# Editing an antibody Fv against ClpS

The target is the ATP-dependent Clp protease adapter protein ClpS from the PVC group.

Target sequence: MAVVATEQQIAQDPAQTKLRPAKLWHVILLDDDDHTYDYVIEMLMELFAHSMETAFKMAQEVDNDGRVIVDTTTLERAELKRDQIHAYGRDWRLERSKGSMSARIEPTP

Starting Fv, numbered sequentially along each chain: VH: QVQLVQSGAEVKKPGASVKVSCKAFGYTFTLRSIHWVRQAPGQGLEWVGWIFRYSRAANYAQKFQGRVTMTRDTSISTAYMELSRLRSDDTAVYYCARLGLVLSGFLIWGQGTMVTVSS VL: DIQMTQSPSSVSASVGDRVTIACRASESVSSFLNWYQQRPGKAPQLLIYAADNLESGVPSRFSGSGSGTDFTLTINSLQPEDFATYYCQQFNNAPLTFGGGTKLEIK

The two are predicted to dock like this:
Amino acid sequence: MAVVATEQQIAQDPAQTKLRPAKLWHVILLDDDDHTYDYVIEMLMELFAHSMETAFKMAQEVDNDGRVIVDTTTLERAELKRDQIHAYGRDWRLERSKGSMSARIEPTP
Amino acid sequence: QVQLVQSGAEVKKPGASVKVSCKAFGYTFTLRSIHWVRQAPGQGLEWVGWIFRYSRAANYAQKFQGRVTMTRDTSISTAYMELSRLRSDDTAVYYCARLGLVLSGFLIWGQGTMVTVSS
Amino acid sequence: DIQMTQSPSSVSASVGDRVTIACRASESVSSFLNWYQQRPGKAPQLLIYAADNLESGVPSRFSGSGSGTDFTLTINSLQPEDFATYYCQQFNNAPLTFGGGTKLEIK
């Protein structure tokens, strides 16, 4: 889904009411078997400033449901957070872990 | 064996800066956060802040904002805490500490670094 | 910031006594509350993590309880080596915060 609402596109839209704040986007963490609860909790606290309680509940949700919304923010920030998840690295606690978890971004409904 | 070894004691004058080091042994340094905690003589423990695994140094206790900088050098497994514009009430033992597991507390502590600020 | 209030600030007790130390958070920390023992001249040592989990190697006379805002450390059958200062610490939210400490003196 293309997002048009950036600061730079404001000047190209002549309709006065067309300049709206960017639609918010979900950052979605996807489950896998190559990362521990400890890894997910640490990552969520570091990258999103979640409390331990919130990060733990999110880890439970991704484990149970296969996915979890970990943040809802602007497109640019959502892209940054997705990229940070993809760069976080392997879980040293598991030999089978070879890289980062996967994340996606989705526009809000 | 997992341990944290800190730099030696420092004596500083008010207005100066101090940089305390904390070298990690026995674990993969880049995969763990390091926290800093201080204790003034005869006083309780006070969290100063942490340096994130992902190099964001955003979580300092408010009273240290603008005066503290936490950094790390992953090539030598060392974390640093620098405190500037020192005051006499910054006199304390400064500890680095690391969690055992994420759901546990500070299991691994450095030996402490005494920083004395006196005129 | 979550403020942690410990009480009492000091306590005198005899060997064999049961001692309780209270810790109250200004807002819920769920179960994410640790207890530390600090002997004079030493770094703190973890006793109990996540409210009621005894760290490996800690004597079973130590126990923790509570959730939300109200937590208790209990020492059953106090021993001479338990002379120390005890700190609670929440780790639910940054900034992580400690209680003011409870100094335990053996009569």

All structures here, and all verdicts on how an edit affects binding, are computed rather than measured.

## Design 1

Heavy Y54G in CDR-H2 and heavy V102G in CDR-H3 are together predicted to be very harmful. In the parent, heavy Tyr54 lies against target Glu46, Leu47, Gln84 and Ala87, while heavy Val102 rests on the target helix at Asp38, Ile41 and Glu42. Glycine removes both side chains and probably loosens the loops, but the new complex cannot be modelled reliably, and neither edit can be singled out.

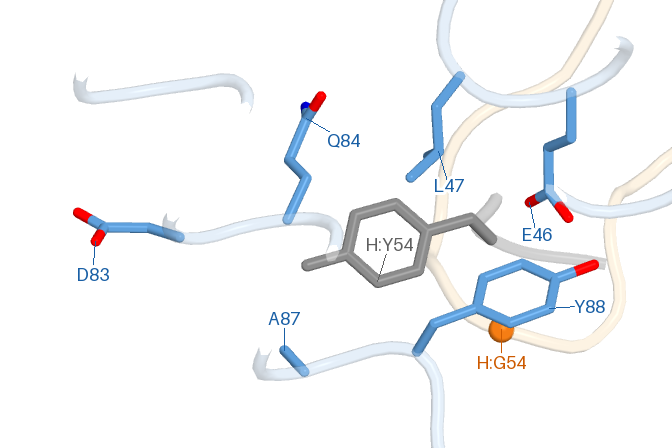
Heavy Y54G near target Glu46, Leu47 and Gln84, with the old side chain gray, the new residue orange and target residues blue. These views use one predicted model apiece and draw its polar contacts as dashes; the text counts only contacts that most of the models share.

## Design 2

Heavy Y54V alone is predicted to be harmless. Valine gives up the tyrosine's packing and its backbone hydrogen bond to target Glu46, settling instead against target Tyr88. A compact hydrophobic contact on that ring apparently serves about as well as the broader aromatic one. The starting Fv remains the parent.

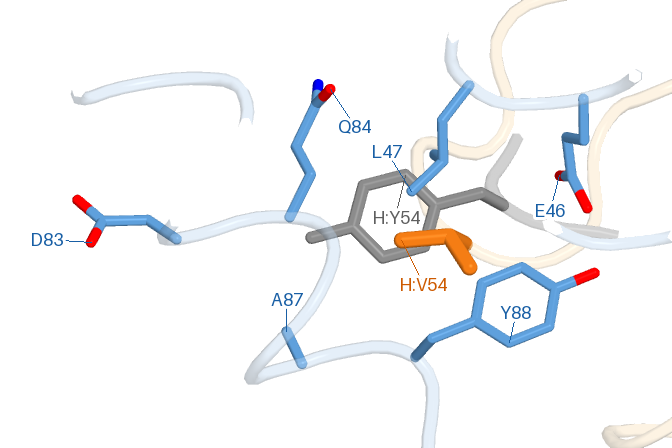
Heavy Y54V, with target Glu46, Ala87 and Tyr88.

## Design 3

Heavy Y54R and R56D in CDR-H2, with light S30N in CDR-L1, give a much poorer predicted binder. In the parent, heavy Tyr54 packs broadly, heavy Arg56 grazes target Gln84, and light Ser30 meets target Glu53. The edits replace an aromatic ring and rearrange the charges of CDR-H2, but with no dependable pose, contacts cannot explain the loss.

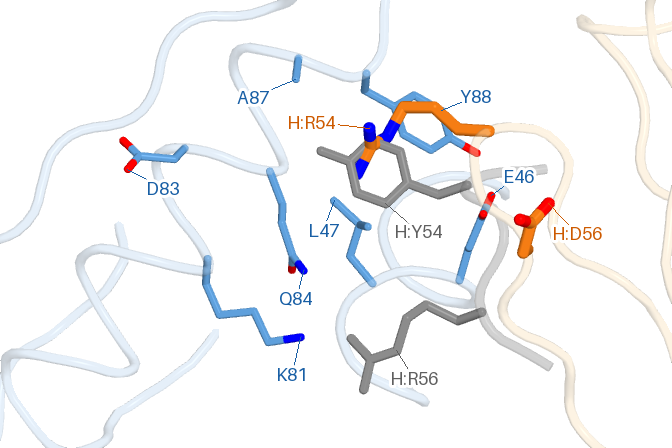
Heavy Y54R and R56D near target Glu46, Asp83 and Gln84.

## Design 4

With heavy L31H in CDR-H1, plus heavy Y54V and R56G, predicted affinity increases greatly. Heavy His31 packs against Trp92 in a target loop, as leucine did, but offers a flat, polar ring to the indole. Heavy Val54 again finds target Tyr88, and heavy Gly56 makes no lasting contact.

Their neighbours adjust: heavy Ser55 gains a backbone hydrogen bond to target Glu46, and heavy Arg53 shifts its packing from target Tyr88 to Glu42, although it also nears the like charge of target Arg93. Since Y54V alone is neutral, the gain probably involves the histidine, a backbone freed by glycine, or both. All three edits pass into the new parent.

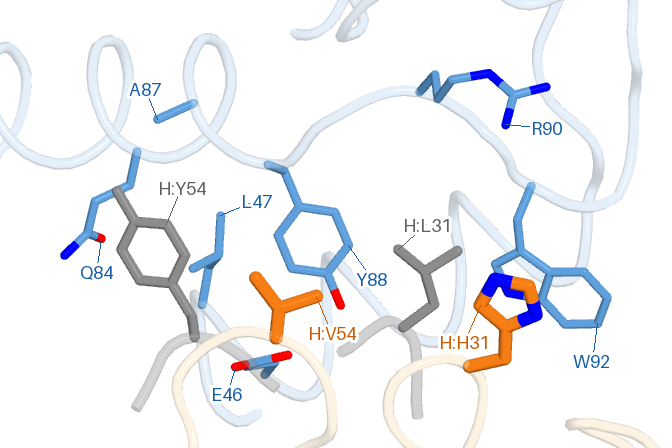
Heavy Y54V and L31H, with target Glu46, Tyr88 and Trp92.

## Design 5

Light L96Y, in CDR-L3, is predicted to be helpful. Leucine has no consistent contact with the target, whereas the longer tyrosine just reaches Met45 on a target helix. Light Asn93 also comes to rest on target Ser51. The ring's own contact is so slight that it may help partly by positioning its loop. This design becomes the parent.

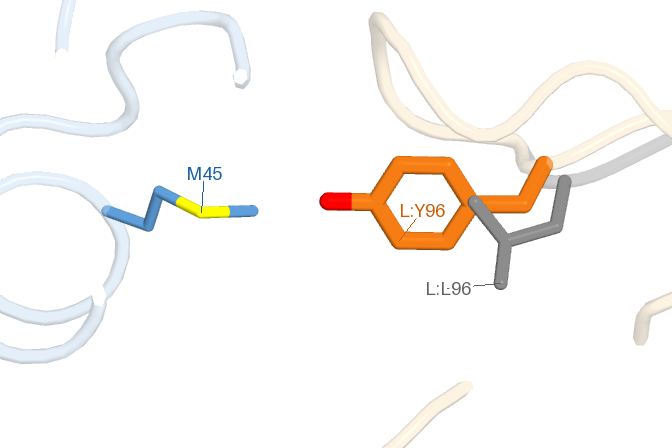
Light L96Y beside target Met45.

## Design 6

Heavy V54Y and S55T, with light Y96H, make the Fv far less likely to bind, by the model. Heavy Tyr54 regains its backbone hydrogen bond to target Glu46 and lies on target Leu47, Ala87 and Tyr88, while heavy Thr55 keeps the serine's hydrogen bonds. Light His96 falls short of target Met45, and light Asn93 leaves target Ser51. Those light-chain losses may contribute, but the contacts do not readily account for so large a drop.

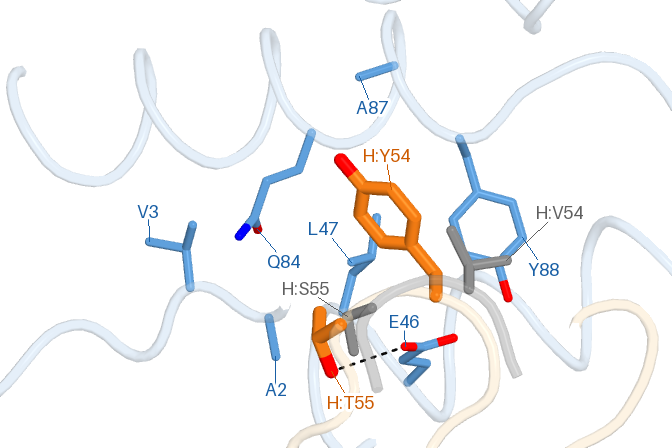
Heavy V54Y and S55T near target Glu46, Leu47 and Tyr88.

## Design 7

Predicted affinity decreases with heavy V54G. The valine's packing against target Tyr88 disappears, and glycine only brushes target Glu46. Given that tyrosine and valine are comparable in the starting Fv, this position seems to need some nonpolar surface to lay against the target, with latitude in its shape.

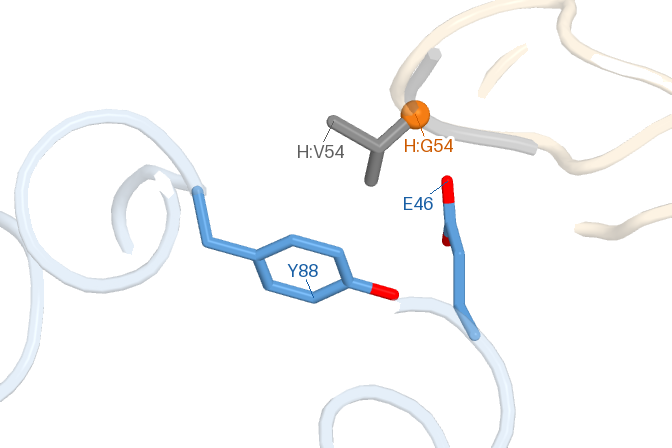
Heavy V54G, with target Glu46 and Tyr88.

## Design 8

Heavy H31S is predicted to be strongly harmful. Serine still touches target Trp92, but has much less surface to offer the indole than histidine does. Heavy Arg53 also loses its packing and salt bridge with target Glu42, and hydrogen bonds to the backbone of target Tyr88 instead. This single edit suggests that the histidine both covers the tryptophan and helps keep the neighbouring CDR-H2 seated.

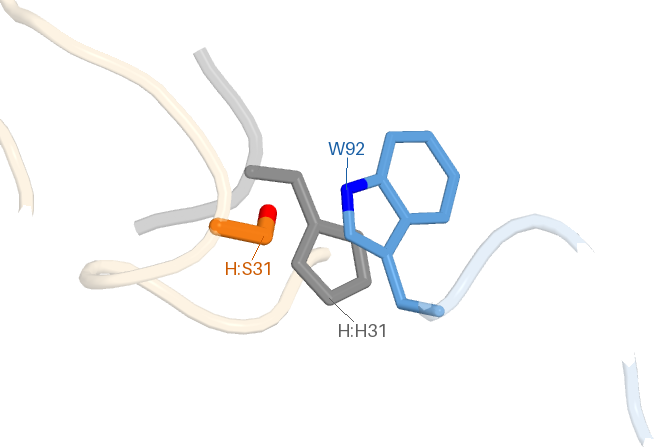
Heavy H31S against target Trp92.

## Design 9

Heavy S55K yields a poorer predicted binder. Serine hydrogen bonds to target Glu46 through both backbone and side chain; lysine does neither, and merely skims target Gln84. New contacts form elsewhere, including a backbone hydrogen bond from heavy Arg53 to target Glu46, but evidently do not compensate. A short, well-placed hydroxyl seems to suit this carboxylate better than a long, flexible cation.

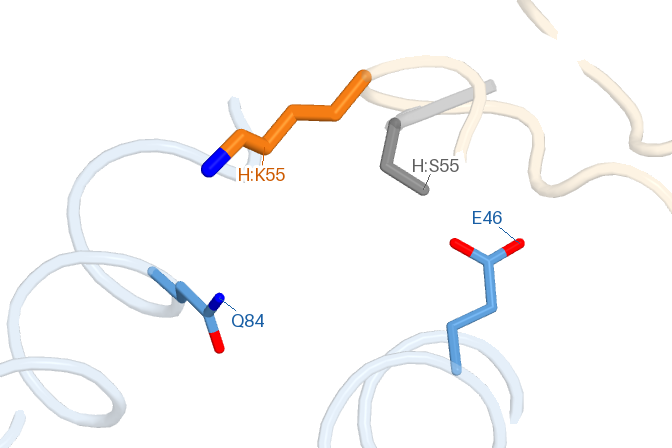
Heavy S55K, with target Glu46 and Gln84.

## Design 10

Combining heavy L101H in CDR-H3 with light F32N in CDR-L1 is predicted to be harmful. Heavy residue 101 only grazes target Asp38, before and after. Light Phe32 spans target Met52 and Glu53, whereas the smaller, polar asparagine keeps just the methionine. Heavy Leu103 also loses touch with target Phe56. Thinner hydrophobic packing is a plausible cause, though the two edits are not tested separately.

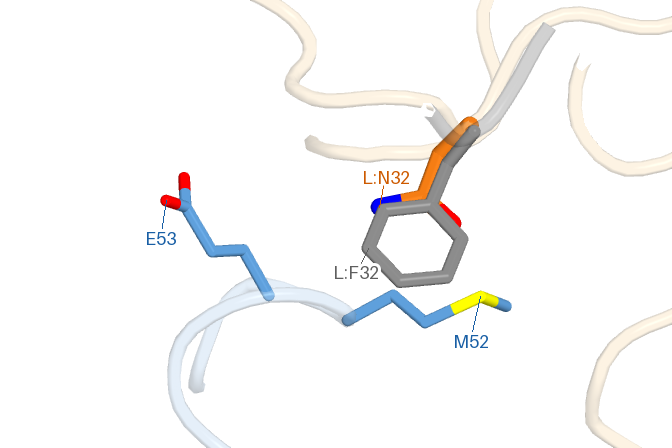
Light F32N beside target Met52 and Glu53.

## Design 11

Light Y96N leaves the Fv less likely to bind, by the model. Asparagine does not hold the contact with target Met45, and light Asn93 again comes away from target Ser51. Leucine, histidine and asparagine at light position 96 all lack these two contacts, which suggests that the tyrosine's reach and bulk matter.

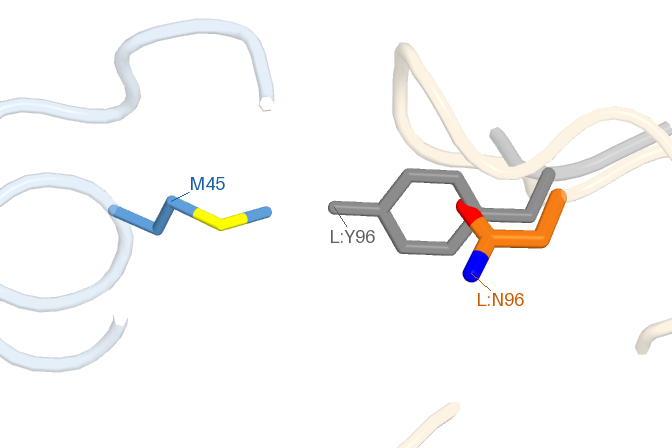
Light Y96N near target Met45.

## Design 12

With heavy H31D, F52L and V54G, predicted affinity decreases sharply. Heavy Asp31 still meets target Trp92, and heavy Leu52 in CDR-H2 still meets target Glu46, but both positions lose a ring. Heavy Gly54 leaves target Tyr88, heavy Ser55 loses its hydrogen bonds to target Glu46, and heavy Arg53 stops packing against target Glu42. V54G is already unfavourable alone, and the other edits may unsettle CDR-H2 further.

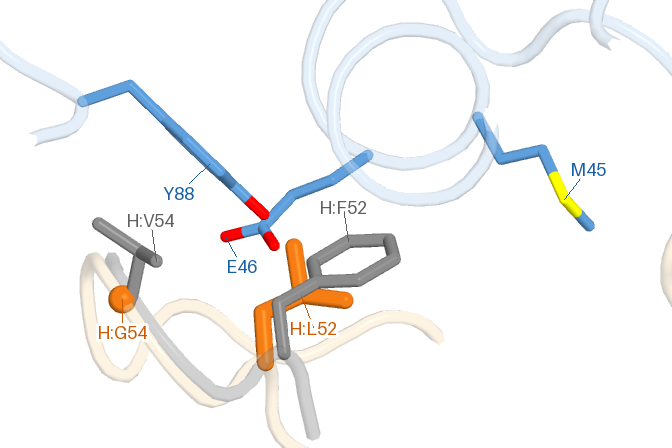
Heavy F52L and V54G, with target Met45, Glu46 and Tyr88.

## Design 13

Heavy R32Y in CDR-H1 and heavy V102G produce a better predicted binder. Heavy Arg32 lies on target Trp92 with its charge close to target Arg93; tyrosine keeps the packing without that likely repulsion. Heavy Gly102 trades the valine's packing for a backbone hydrogen bond to target Asp38, which heavy Leu103 now touches too. Heavy His31 gains a backbone hydrogen bond to target Trp92.

Either edit could carry the gain. V102G also appears in design 1, so its effect may depend on context or may be masked there by Y54G. Both edits here are kept in the new parent.

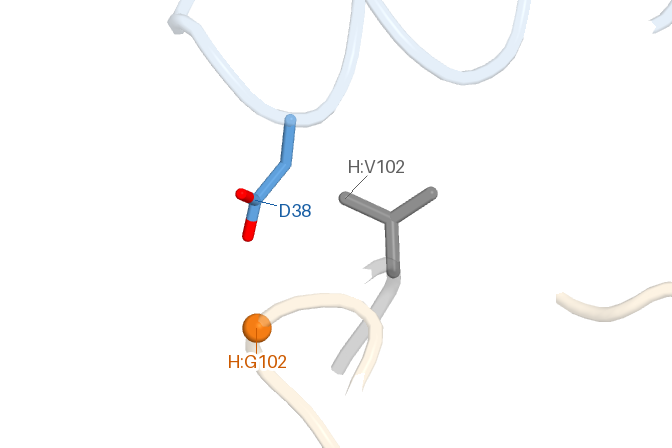
Heavy V102G near target Asp38, with the old binder laid onto the new pose.

## Design 14

Heavy H31L, R53L and V54K are jointly predicted to be very harmful. Heavy Leu53 cannot replace the arginine's salt bridge to target Glu42 and finds no stable partner, while heavy Lys54 only brushes the target's Tyr88, Gly89 and Trp92. The pose shifts, and heavy Leu31, still on target Trp92, now makes its backbone hydrogen bond to target Arg93. Contacts fall away as far off as CDR-L3. The salt bridge may help set the Fv's orientation, but these edits do not isolate it.

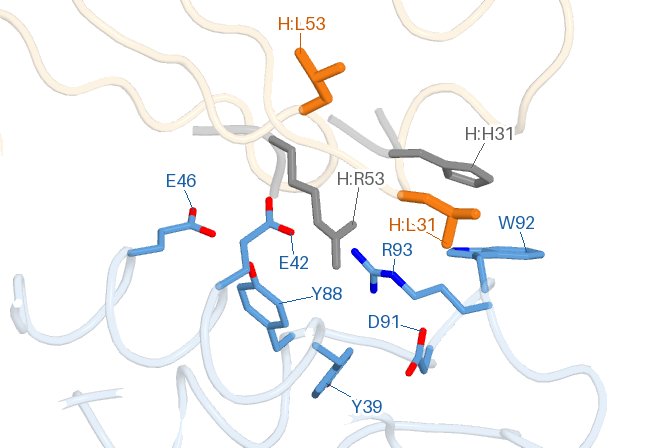
Heavy H31L and R53L, with target Glu42, Trp92 and Arg93.

## Design 15

Heavy F52K, V54L and L101F give a far poorer predicted binder. Heavy Lys52 and Leu54 keep their predecessors' partners, target Glu46 and Tyr88, and heavy Phe101 adds packing on target Trp92 and Arg93. However, the backbone hydrogen bonds from heavy His31 to target Trp92 and from heavy Ser55 to target Glu46 are lost. The new side chains may maintain contact while nudging the loops out of hydrogen-bonding position.

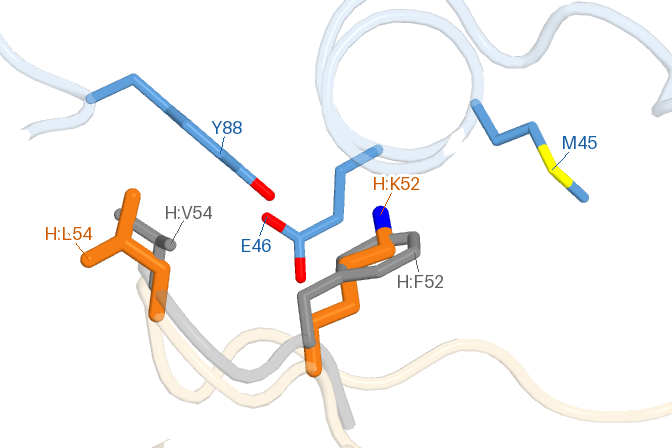
Heavy V54L and F52K near target Met45, Glu46 and Tyr88.

## Design 16

Light N93W, in CDR-L3, decreases predicted affinity. Tryptophan keeps the asparagine's contact with target Ser51 and adds target His50, so the contacts alone do not explain the result. The bulky indole may simply fit this polar spot less comfortably. The parent is retained.

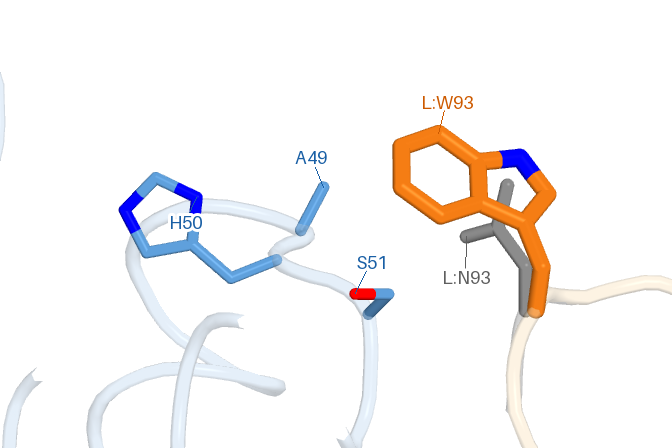
Light N93W beside target Ala49, His50 and Ser51.

## What ClpS wants from a binder

The best overall is design 13, a far better predicted binder than the start, with a confidently modelled interface. It carries heavy L31H, R32Y, Y54V, R56G and V102G, and light L96Y.

Final sequence: VH: QVQLVQSGAEVKKPGASVKVSCKAFGYTFTHYSIHWVRQAPGQGLEWVGWIFRVSGAANYAQKFQGRVTMTRDTSISTAYMELSRLRSDDTAVYYCARLGLGLSGFLIWGQGTMVTVSS VL: DIQMTQSPSSVSASVGDRVTIACRASESVSSFLNWYQQRPGKAPQLLIYAADNLESGVPSRFSGSGSGTDFTLTINSLQPEDFATYYCQQFNNAPYTFGGGTKLEIK

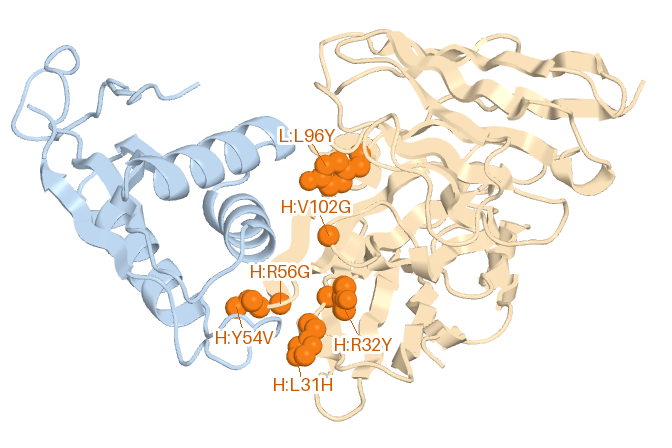
The whole final complex, with the target pale blue, the binder pale orange and side chains that differ from the start as orange spheres.

At the target's Trp92 loop, the predictions favor rings: histidine at heavy 31 and, on the evidence of a paired edit, tyrosine at heavy 32, which avoids a positive charge beside target Arg93.

Along the acidic target helix, they favor precisely placed polar groups. Heavy Arg53 pairs with target Glu42, the backbone of heavy Gly102 bonds to target Asp38, and heavy Ser55 bonds to target Glu46 while heavy Phe52 packs against it. Heavy 54 does well with a modest hydrophobe on target Tyr88. The glycines at heavy 56 and 102 are supported only in combination with other edits.

Around target Met52, the favored design keeps hydrophobic cover from heavy Leu103 and light Phe32 and Phe91, with a backbone hydrogen bond from light Asn92. Tyrosine is preferred at light 96, where it reaches target Met45.

The predictions argue against shrinking heavy 31 or light 96, stripping heavy 54 to glycine, or putting lysine at heavy 55 or tryptophan at light 93. On this surface, neither an opposite charge nor an extra contact is enough by itself to raise predicted affinity.